# Fitting a nanobody to a bacterial ArsR-type protein

A glutamine sits on one helix of our target, a bacterial HTH arsR-type domain-containing protein, offering an amide that can both donate and accept hydrogen bonds. The starting nanobody gathers its CDR1 and CDR2 loops around it.

Target: MKEFLRVMKALSDPTRVKILKILERRSMCVCELQTALGSAQSTTSKHLKILEDAGLAASHKDGLWVNYTLADGRQSAYAASILGNLRHWLNDEGEIGDLLEDIERIDRYEILNKN

Starting nanobody: EVQLVESGGGVVQPGGSLRLSCAASGFTFSDESMYWYRQAAGIERELIASIDYDGSPYYVDSVKGRFTISRDNSENTMYLQMNSLRAEDTGLYYCATPYYSRGRARGVWGQGTLVTVSS

The predicted pose of the binder on its target:
Amino acid sequence: MKEFLRVMKALSDPTRVKILKILERRSMCVCELQTALGSAQSTTSKHLKILEDAGLAASHKDGLWVNYTLADGRQSAYAASILGNLRHWLNDEGEIGDLLEDIERIDRYEILNKN
Amino acid sequence: EVQLVESGGGVVQPGGSLRLSCAASGFTFSDESMYWYRQAAGIERELIASIDYDGSPYYVDSVKGRFTISRDNSENTMYLQMNSLRAEDTGLYYCATPYYSRGRARGVWGQGTLVTVSS
Repeated sequence: MKEFLRVMKALSDPTRVKILKILERRSMCVCELQTALGSAQSTTSKHLKILEDAGLAASHKDGLWVNYTLADGRQSAYAASILGNLRHWLNDEGEIGDLLEDIERIDRYEILNKN
Repeated sequence: EVQLVESGGGVVQPGGSLRLSCAASGFTFSDESMYWYRQAAGIERELIASIDYDGSPYYVDSVKGRFTISRDNSENTMYLQMNSLRAEDTGLYYCATPYYSRGRARGVWGQGTLVTVSS
């Protein structure tokens, strides 16, 4: 029961759903996700922590960067099932389409240098 | 308006130490990551260290073990403690933070503080 509810509670937030749809397309660091979402680092990082604890996202440290991806589903069968179905859900939502267009131009090395 | 002001640069001998400060204003400092860049003459700025909102530090390999990034949220200030300095550390040191507005980020930069390591 607890593992199932952790996954469902992690999904019960529009920002966290947006993060998952972004991560279906590409790996992102926190600064890139902040740019896509228009959010502070603290807020974005708390969302990512919730997703990671639920087995929906994973992180890897790469020098200066912590890169986030969708989890591979090995930690939770509920998370694996959700991630598999989410690829087919919400793709016709205009807000999701707009978001996915925006991320095409986001690059961690360009964010600070293109002020 | 967001402002960043670096200080603490100077001339030191190889093996010496300096502590850089970055005073921040105009945003909620405790909510954002902060970055140190350096620029040697004729070279592009390079990101060398960063610190998350929660104090987690990150470094490039060339400074790891010699430099320590830290932050004091009560003073809205980030620091870079630089030990075991080498000639290759010479350059302008900038602090930076992203400024976010609706789907886009813009960098906010300080003016830079010069570090010269020479024998």

That glutamine is Gln41. Elsewhere on the target, Gln34 and Thr35 meet CDR3, Leu64 meets CDR2 and the framework, and Ile111 and Leu112 form a hydrophobic patch. Numbering is sequential along each chain, rather than by an antibody scheme.

All structures and binding effects here are computed, not measured. Each round mutates the baseline, the best nanobody so far, and only a variant that beats it is carried forward.

## Round 1: D31M and Y58H

Together, D31M in CDR1 and Y58H in CDR2 are predicted to weaken binding. The binder's Asp31 hydrogen-bonds to target Ser42, while its Tyr58 rests against target Lys61, Leu64 and Val66. Methionine lacks aspartate's polar tip and histidine offers a smaller ring, so either could be responsible. The variant has no reliable modelled position from which to read new contacts.

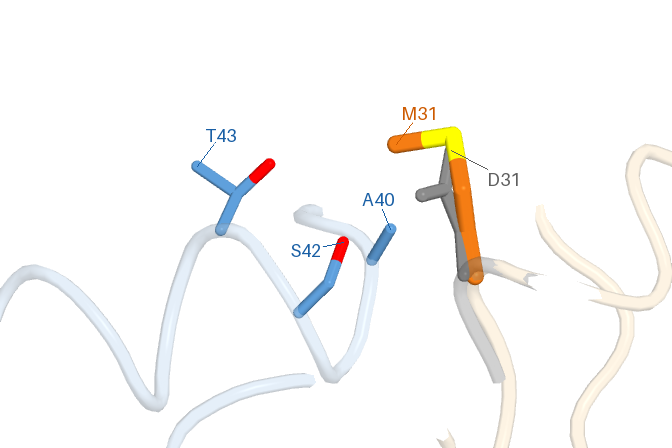
D31M near target Ala40, Ser42 and Thr43, with the old side chain gray, the new one orange and target residues blue. The close-ups each come from a single predicted structure, whose polar contacts are dashed; the text follows the consensus of the predictions, so the two can differ.

## Round 2: Y35D and T97M

With Y35D in CDR1 and T97M in CDR3, the nanobody is predicted to bind worse. Its Tyr35 leans on target Leu112, which its Thr97 only grazes. The new arrangement is uncertain, but a charged aspartate is a plausible misfit beside leucine.

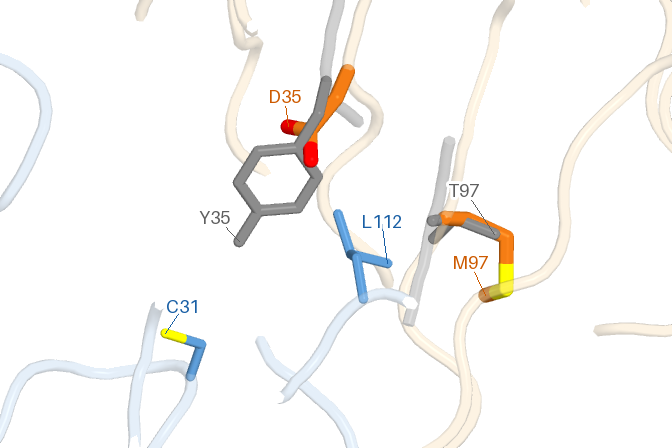
Y35D and T97M beside target Cys31 and Leu112.

## Round 3: Y53E and R106Y

Y53E in CDR2 and R106Y in CDR3 make binding far less likely, by the model. Binder Tyr53 lies along target Gln41, Ser42 and Ser45, whereas binder Arg106 hardly reaches target Ile111. Losing the ring at 53 seems the likelier cause, though the variant cannot be placed with confidence.

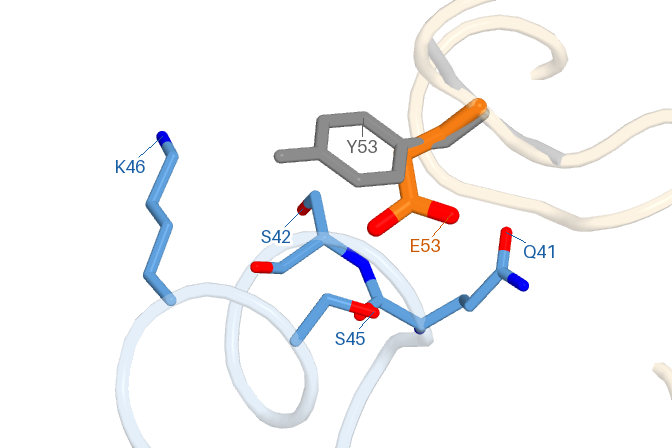
Y53E laid onto the earlier design's pose, with target Gln41, Ser42, Ser45 and Lys46.

## Round 4: S33A, Y100F and G107A

The combination of S33A in CDR1 with Y100F and G107A in CDR3 is predicted to improve binding. Binder Ala33 keeps the hydrogen bond to target Gln41, which comes from its backbone and needs no serine hydroxyl. Binder Phe100 gives up a hydrogen bond to target Gln34 but stays against that residue and Thr35. Binder Ala107 trades glycine's backbone bond with target Ile111 for nonpolar contact with Leu112.

A more hydrophobic surface may outweigh the lost bonds, although no single mutation can take the credit. All three enter the baseline.

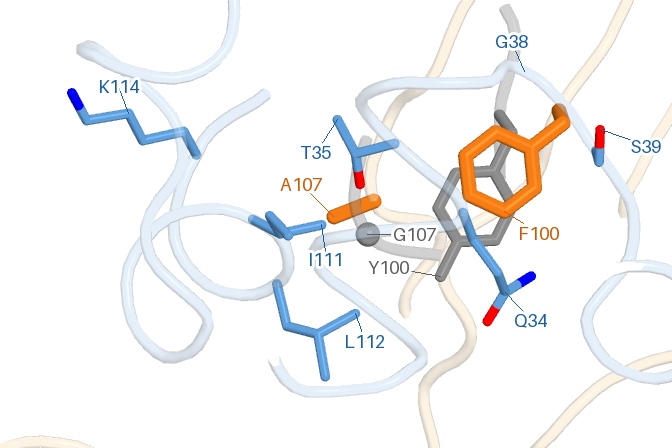
Y100F and G107A among target Gln34, Thr35, Ile111 and Leu112.

## Round 5: D31S and A33Q

D31S and A33Q, both in CDR1, are predicted to impair binding severely. In the baseline, both positions make backbone hydrogen bonds to target Gln41. Serine may not reproduce aspartate's bond to target Ser42, and glutamine may crowd the space alanine fits. No dependable structure emerges to test either idea.

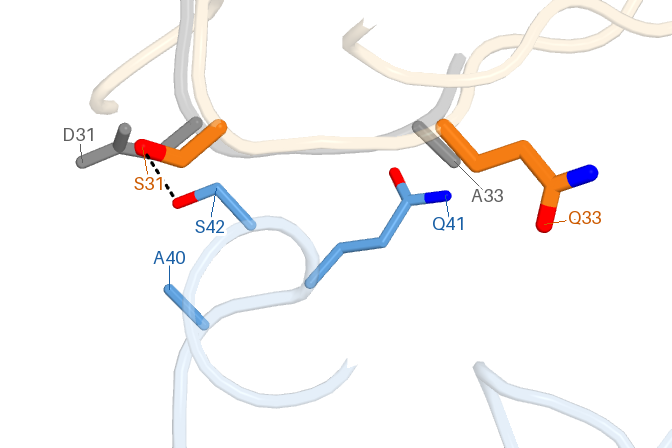
D31S and A33Q next to target Ala40, Gln41 and Ser42.

## Round 6: Y35H and A107D

The variant carrying Y35H and A107D is far inferior by the score. Both original side chains touch target Leu112. The new contacts are unresolved, but surrounding a leucine with polar histidine and charged aspartate would probably cost hydrophobic contact.

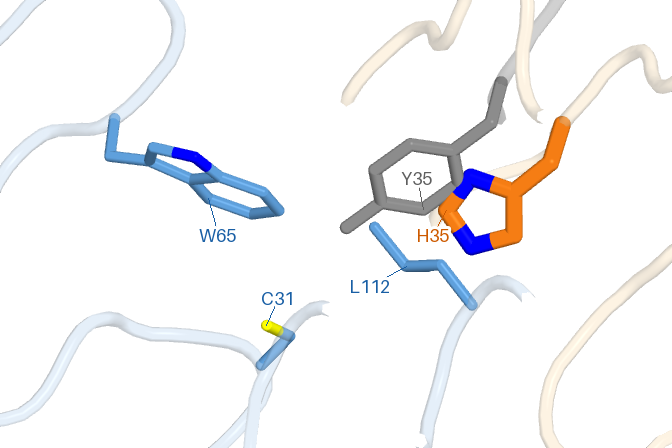
Y35H with target Cys31, Trp65 and Leu112.

## Round 7: D31V, Y35I and Y53L

Combining D31V, Y35I and Y53L is predicted to weaken binding greatly. Aliphatic groups replace the aspartate that bonds to target Ser42 and the rings that meet target Leu112 and the Gln41 helix. The model settles on no clear arrangement. Hydrophobicity alone, it seems, cannot replace the shape and polarity of this trio.

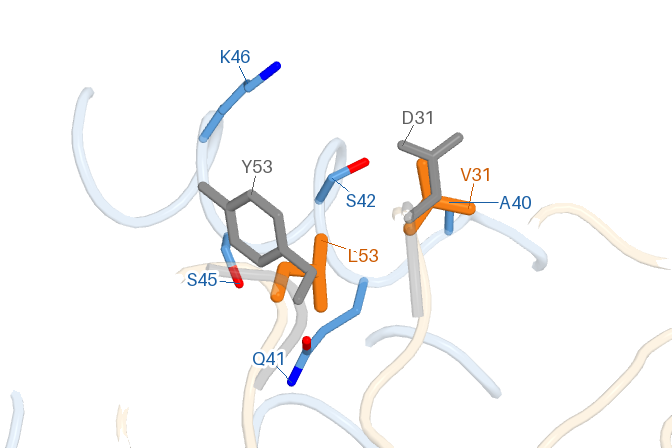
Y53L and D31V laid onto the earlier design's pose, near target Ala40, Gln41, Ser42 and Ser45.

## Round 8: E32Y, D52Y and Y59I

With E32Y in CDR1 plus D52Y and Y59I in CDR2, the design is predicted to bind much worse. Binder Glu32 hydrogen-bonds to target Gln34 and the backbone of Gln41, and binder Asp52 also bonds to that Gln41. Binder Tyr59 only brushes target Leu64. Bulky rings may not fit where the acids sit, though the variant's geometry is uncertain.

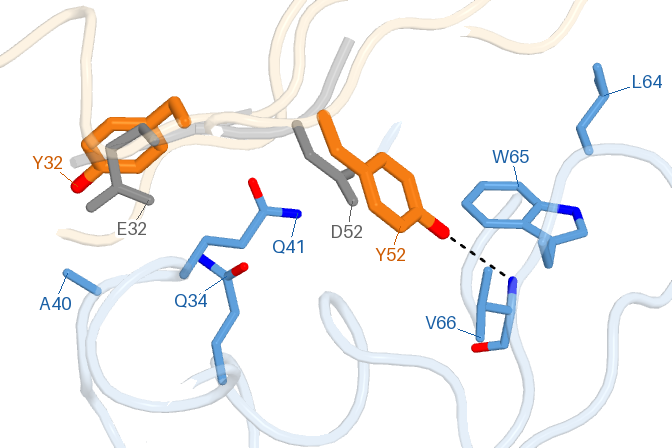
D52Y and E32Y with target Gln34, Ala40, Gln41 and Leu64.

## Round 9: P98I and R104S

P98I and R104S, both in CDR3, are predicted to strengthen binding. Where binder Pro98 touches target Leu112, isoleucine reaches Ile111 as well, a natural match of branched hydrophobic side chains. Binder position 104 makes no lasting contact before or after.

Other contacts appear too: binder Ala33 with target Gln41, binder Ala96 with target Leu112, and binder Phe100 with target Ser39. Isoleucine is the more visible explanation, but removing the arginine could also matter. Both mutations join the baseline.

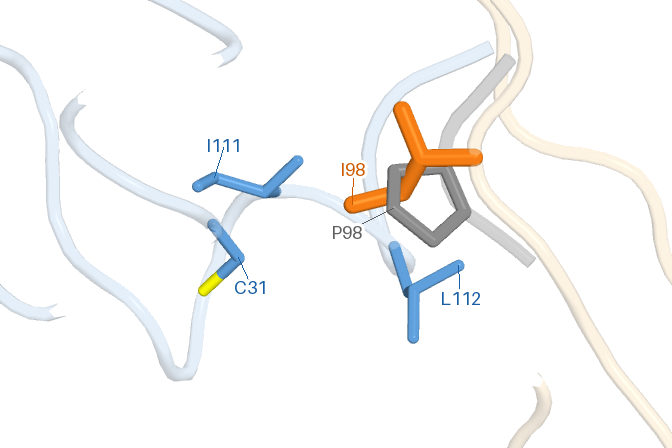
P98I beside target Cys31, Ile111 and Leu112.

## Round 10: Y35F

On its own, Y35F is predicted to impair binding. The ring still meets target Leu112, but binder Ala96 loses touch with that leucine. Since only a hydroxyl is removed, that group may help position the surrounding surface, even without an evident hydrogen bond to the target.

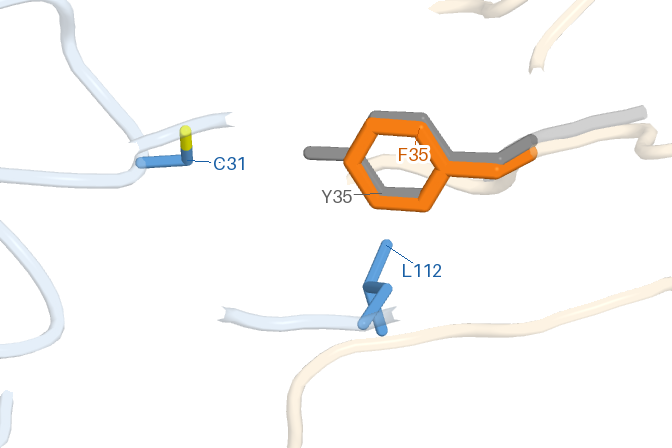
Y35F near target Cys31 and Leu112.

## Round 11: A33S and F100Y

A33S and F100Y restore two starting residues, and the result is much less likely to bind, by the model. Binder Ser33 gains a hydrogen bond to target Gln41. Binder Tyr100 bonds to the backbone of target Gly38 but abandons phenylalanine's contacts with target Gln34, Thr35 and Ala40. Binder Ala96 also parts from target Leu112.

The added hydrogen bonds apparently fail to repay the lost packing, though the two mutations are not tested separately.

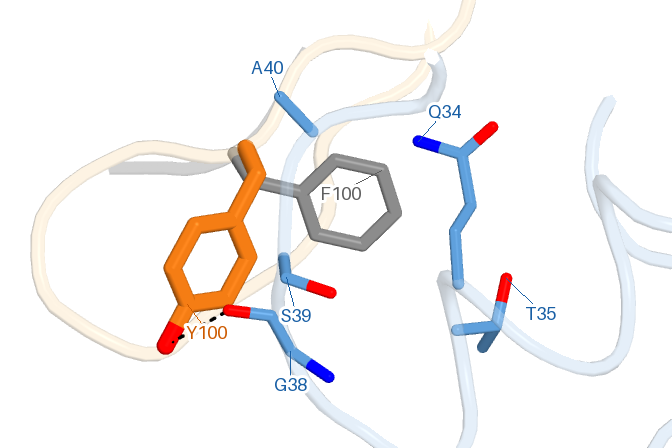
F100Y among target Gln34, Thr35, Gly38, Ser39 and Ala40.

## Round 12: E32G and D52A

Pairing E32G with D52A is predicted to weaken binding sharply. The carboxylates that bond to target Gln34 and Gln41 disappear, and no trustworthy complex is found. Small replacements fare poorly here, as large ones do in round 8, suggesting that at least one of these acids matters for its polar contacts.

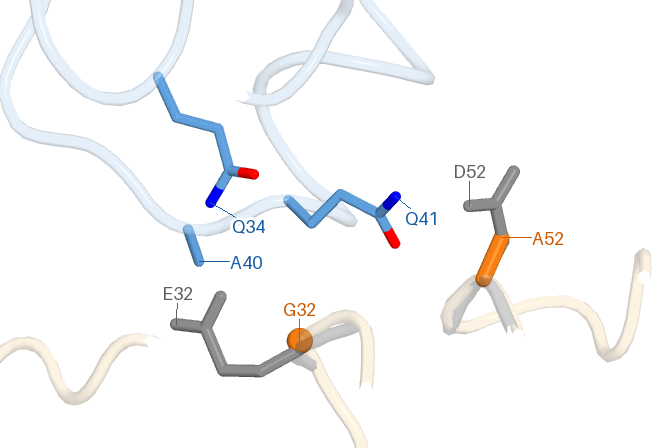
E32G and D52A laid onto the earlier design's pose, with target Gln34, Ala40 and Gln41.

## Round 13: Y53L

Y53L alone gives a design predicted to bind far worse. Binder Tyr53 covers target Gln41, Ser42 and Ser45 while its backbone bonds to Gln41. The leucine variant has no convincing placement, but this time the loss traces to one mutation. A broad, flat ring with a polar tip probably suits this polar helix face better than a branched hydrocarbon.

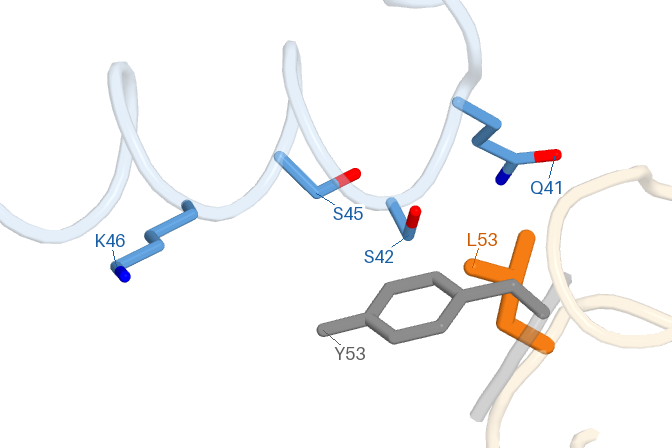
Y53L beside target Gln41, Ser42, Ser45 and Lys46.

## Round 14: Y35W and Y53K

By the score, Y35W with Y53K is far inferior to the baseline. Tryptophan may be too large beside target Leu112, and flexible lysine offers no ring to the target's Gln41 helix. The new contacts are unknown, and round 13 suggests that losing binder Tyr53 could be enough.

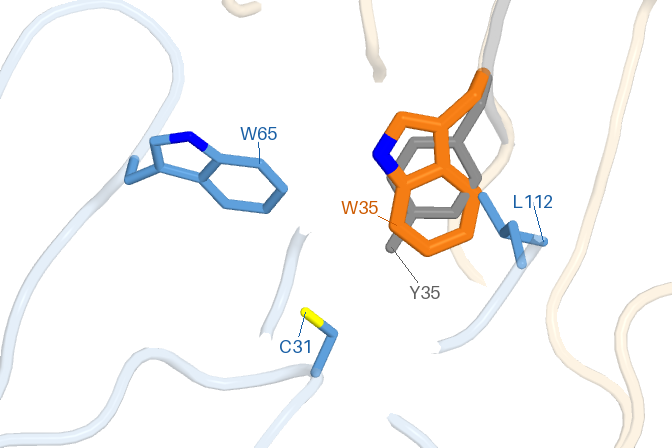
Y35W laid onto the earlier design's pose, with target Cys31, Trp65 and Leu112.

## Round 15: Y99L

The CDR3 mutation Y99L is predicted to improve binding. Neither side chain holds a steady contact with the target, but the nanobody shifts. Its Gly103 gains a backbone-to-backbone hydrogen bond with target Thr35, and its Tyr58 reaches target Gly63. Framework Tyr37 switches from resting against target Leu112 to bonding with its backbone.

Meanwhile, binder Ala33 and Leu47 lose their packing against target Gln41 and Trp65, respectively. The benefit looks indirect, perhaps arising from a reshaped CDR3. Y99L is carried into the baseline.

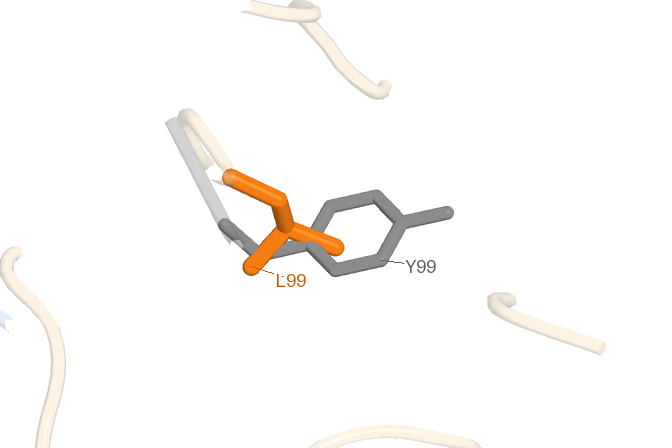
Y99L, with no target residue close enough to be drawn.

## Round 16: A33L, I98M and S104T

A33L, I98M and S104T together are predicted to impair binding heavily. Binder Leu33 adds contact with target Gln41, and position 104 still only skims target Thr35. Binder Met98 keeps target Ile111 but lets go of Leu112, as do binder Tyr35 and Tyr37. Binder Glu32 also loses its bond to target Gln34.

New backbone bonds from binder Ala105 and Ala107 to target Asn115 appear to be poor compensation for the looser hold on that leucine.

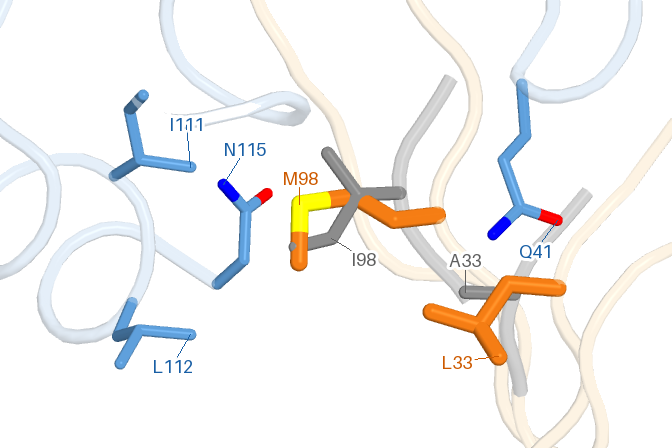
I98M and A33L with target Gln41, Ile111, Leu112 and Asn115.

## Round 17: Y53L, G103V and S104L

With Y53L, G103V and S104L, the nanobody is far less likely to bind, by the model. Valine might disturb binder Gly103's backbone bond to target Thr35, which binder Ser104 scarcely touches. However, the structure is uncertain and Y53L is already very costly alone, so we learn little about the CDR3 changes.

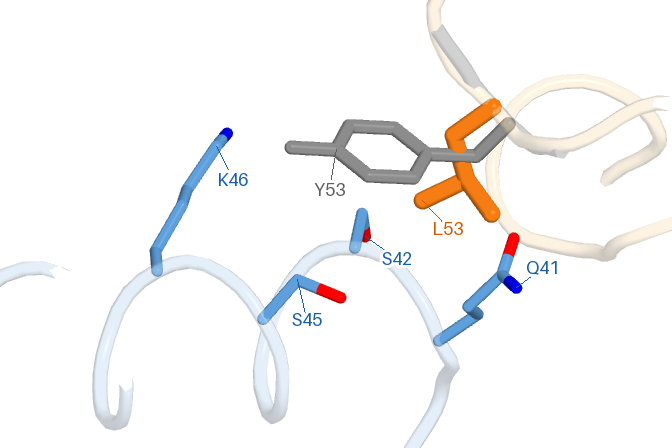
Y53L laid onto the earlier design's pose, alongside target Gln41, Ser42, Ser45 and Lys46.

## Round 18: A33P and Y58E

A33P and Y58E yield a variant predicted to bind much worse. Binder Pro33 touches target Gln41 but loses the backbone hydrogen bond, consistent with proline's lack of an amide hydrogen. Binder Glu58 forms a salt bridge with target Lys61 in place of tyrosine's contacts with target Gly63 and Leu64. Either loss could outweigh the new charge pair.

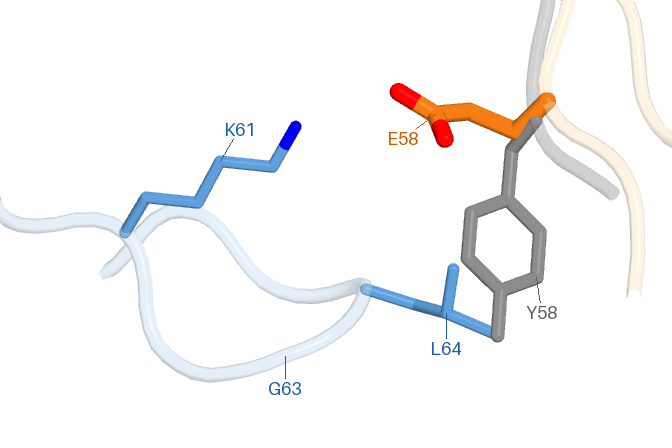
Y58E near target Lys61, Gly63 and Leu64.

## The best design

The round 15 design is the best overall, carrying S33A, P98I, Y99L, Y100F, R104S and G107A. It is predicted to bind far better than the starting nanobody, and its interface is modelled with confidence.

Final nanobody: EVQLVESGGGVVQPGGSLRLSCAASGFTFSDEAMYWYRQAAGIERELIASIDYDGSPYYVDSVKGRFTISRDNSENTMYLQMNSLRAEDTGLYYCATILFSRGSARAVWGQGTLVTVSS

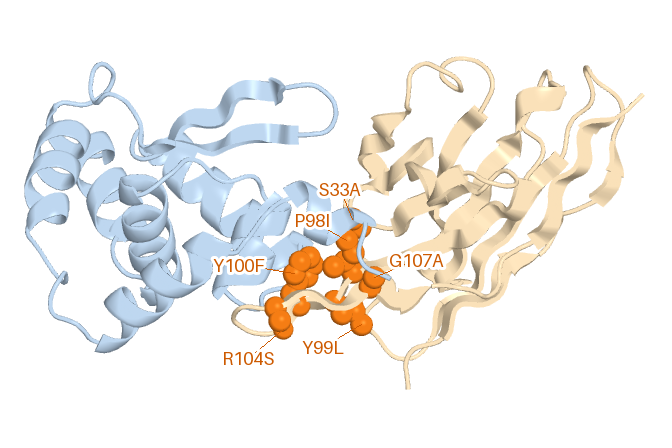
The whole final complex, with the target pale blue, the binder pale orange and side chains that differ from the start as orange spheres.

## What this target wants

Around target Gln41 and Ser42, the predictions favor a polar network from binder Asp31, Glu32 and Asp52, with a small alanine at 33, though these positions change only alongside others. The evidence is firmer for binder Tyr53, whose ring lies along the helix and which leucine cannot replace.

At target Ile111 and Leu112, they favor a close, largely hydrophobic fit from binder Ile98 and Tyr35, the latter with its hydroxyl intact, plus framework Tyr37's bond to the target backbone. Elsewhere, the preferred design sets Phe100 against target Gln34 and Thr35, and Tyr58 against target Gly63 and Leu64. It has alanine at 107, and leucine beats tyrosine at 99 without steadily touching the target.

The predictions argue against putting charge beside target Leu112, stripping the acids around target Gln41, or giving up the ring at binder position 53. They also discourage trading away established packing at the hydrophobic patch or the Leu64 loop merely to gain a hydrogen bond or salt bridge with a neighboring residue.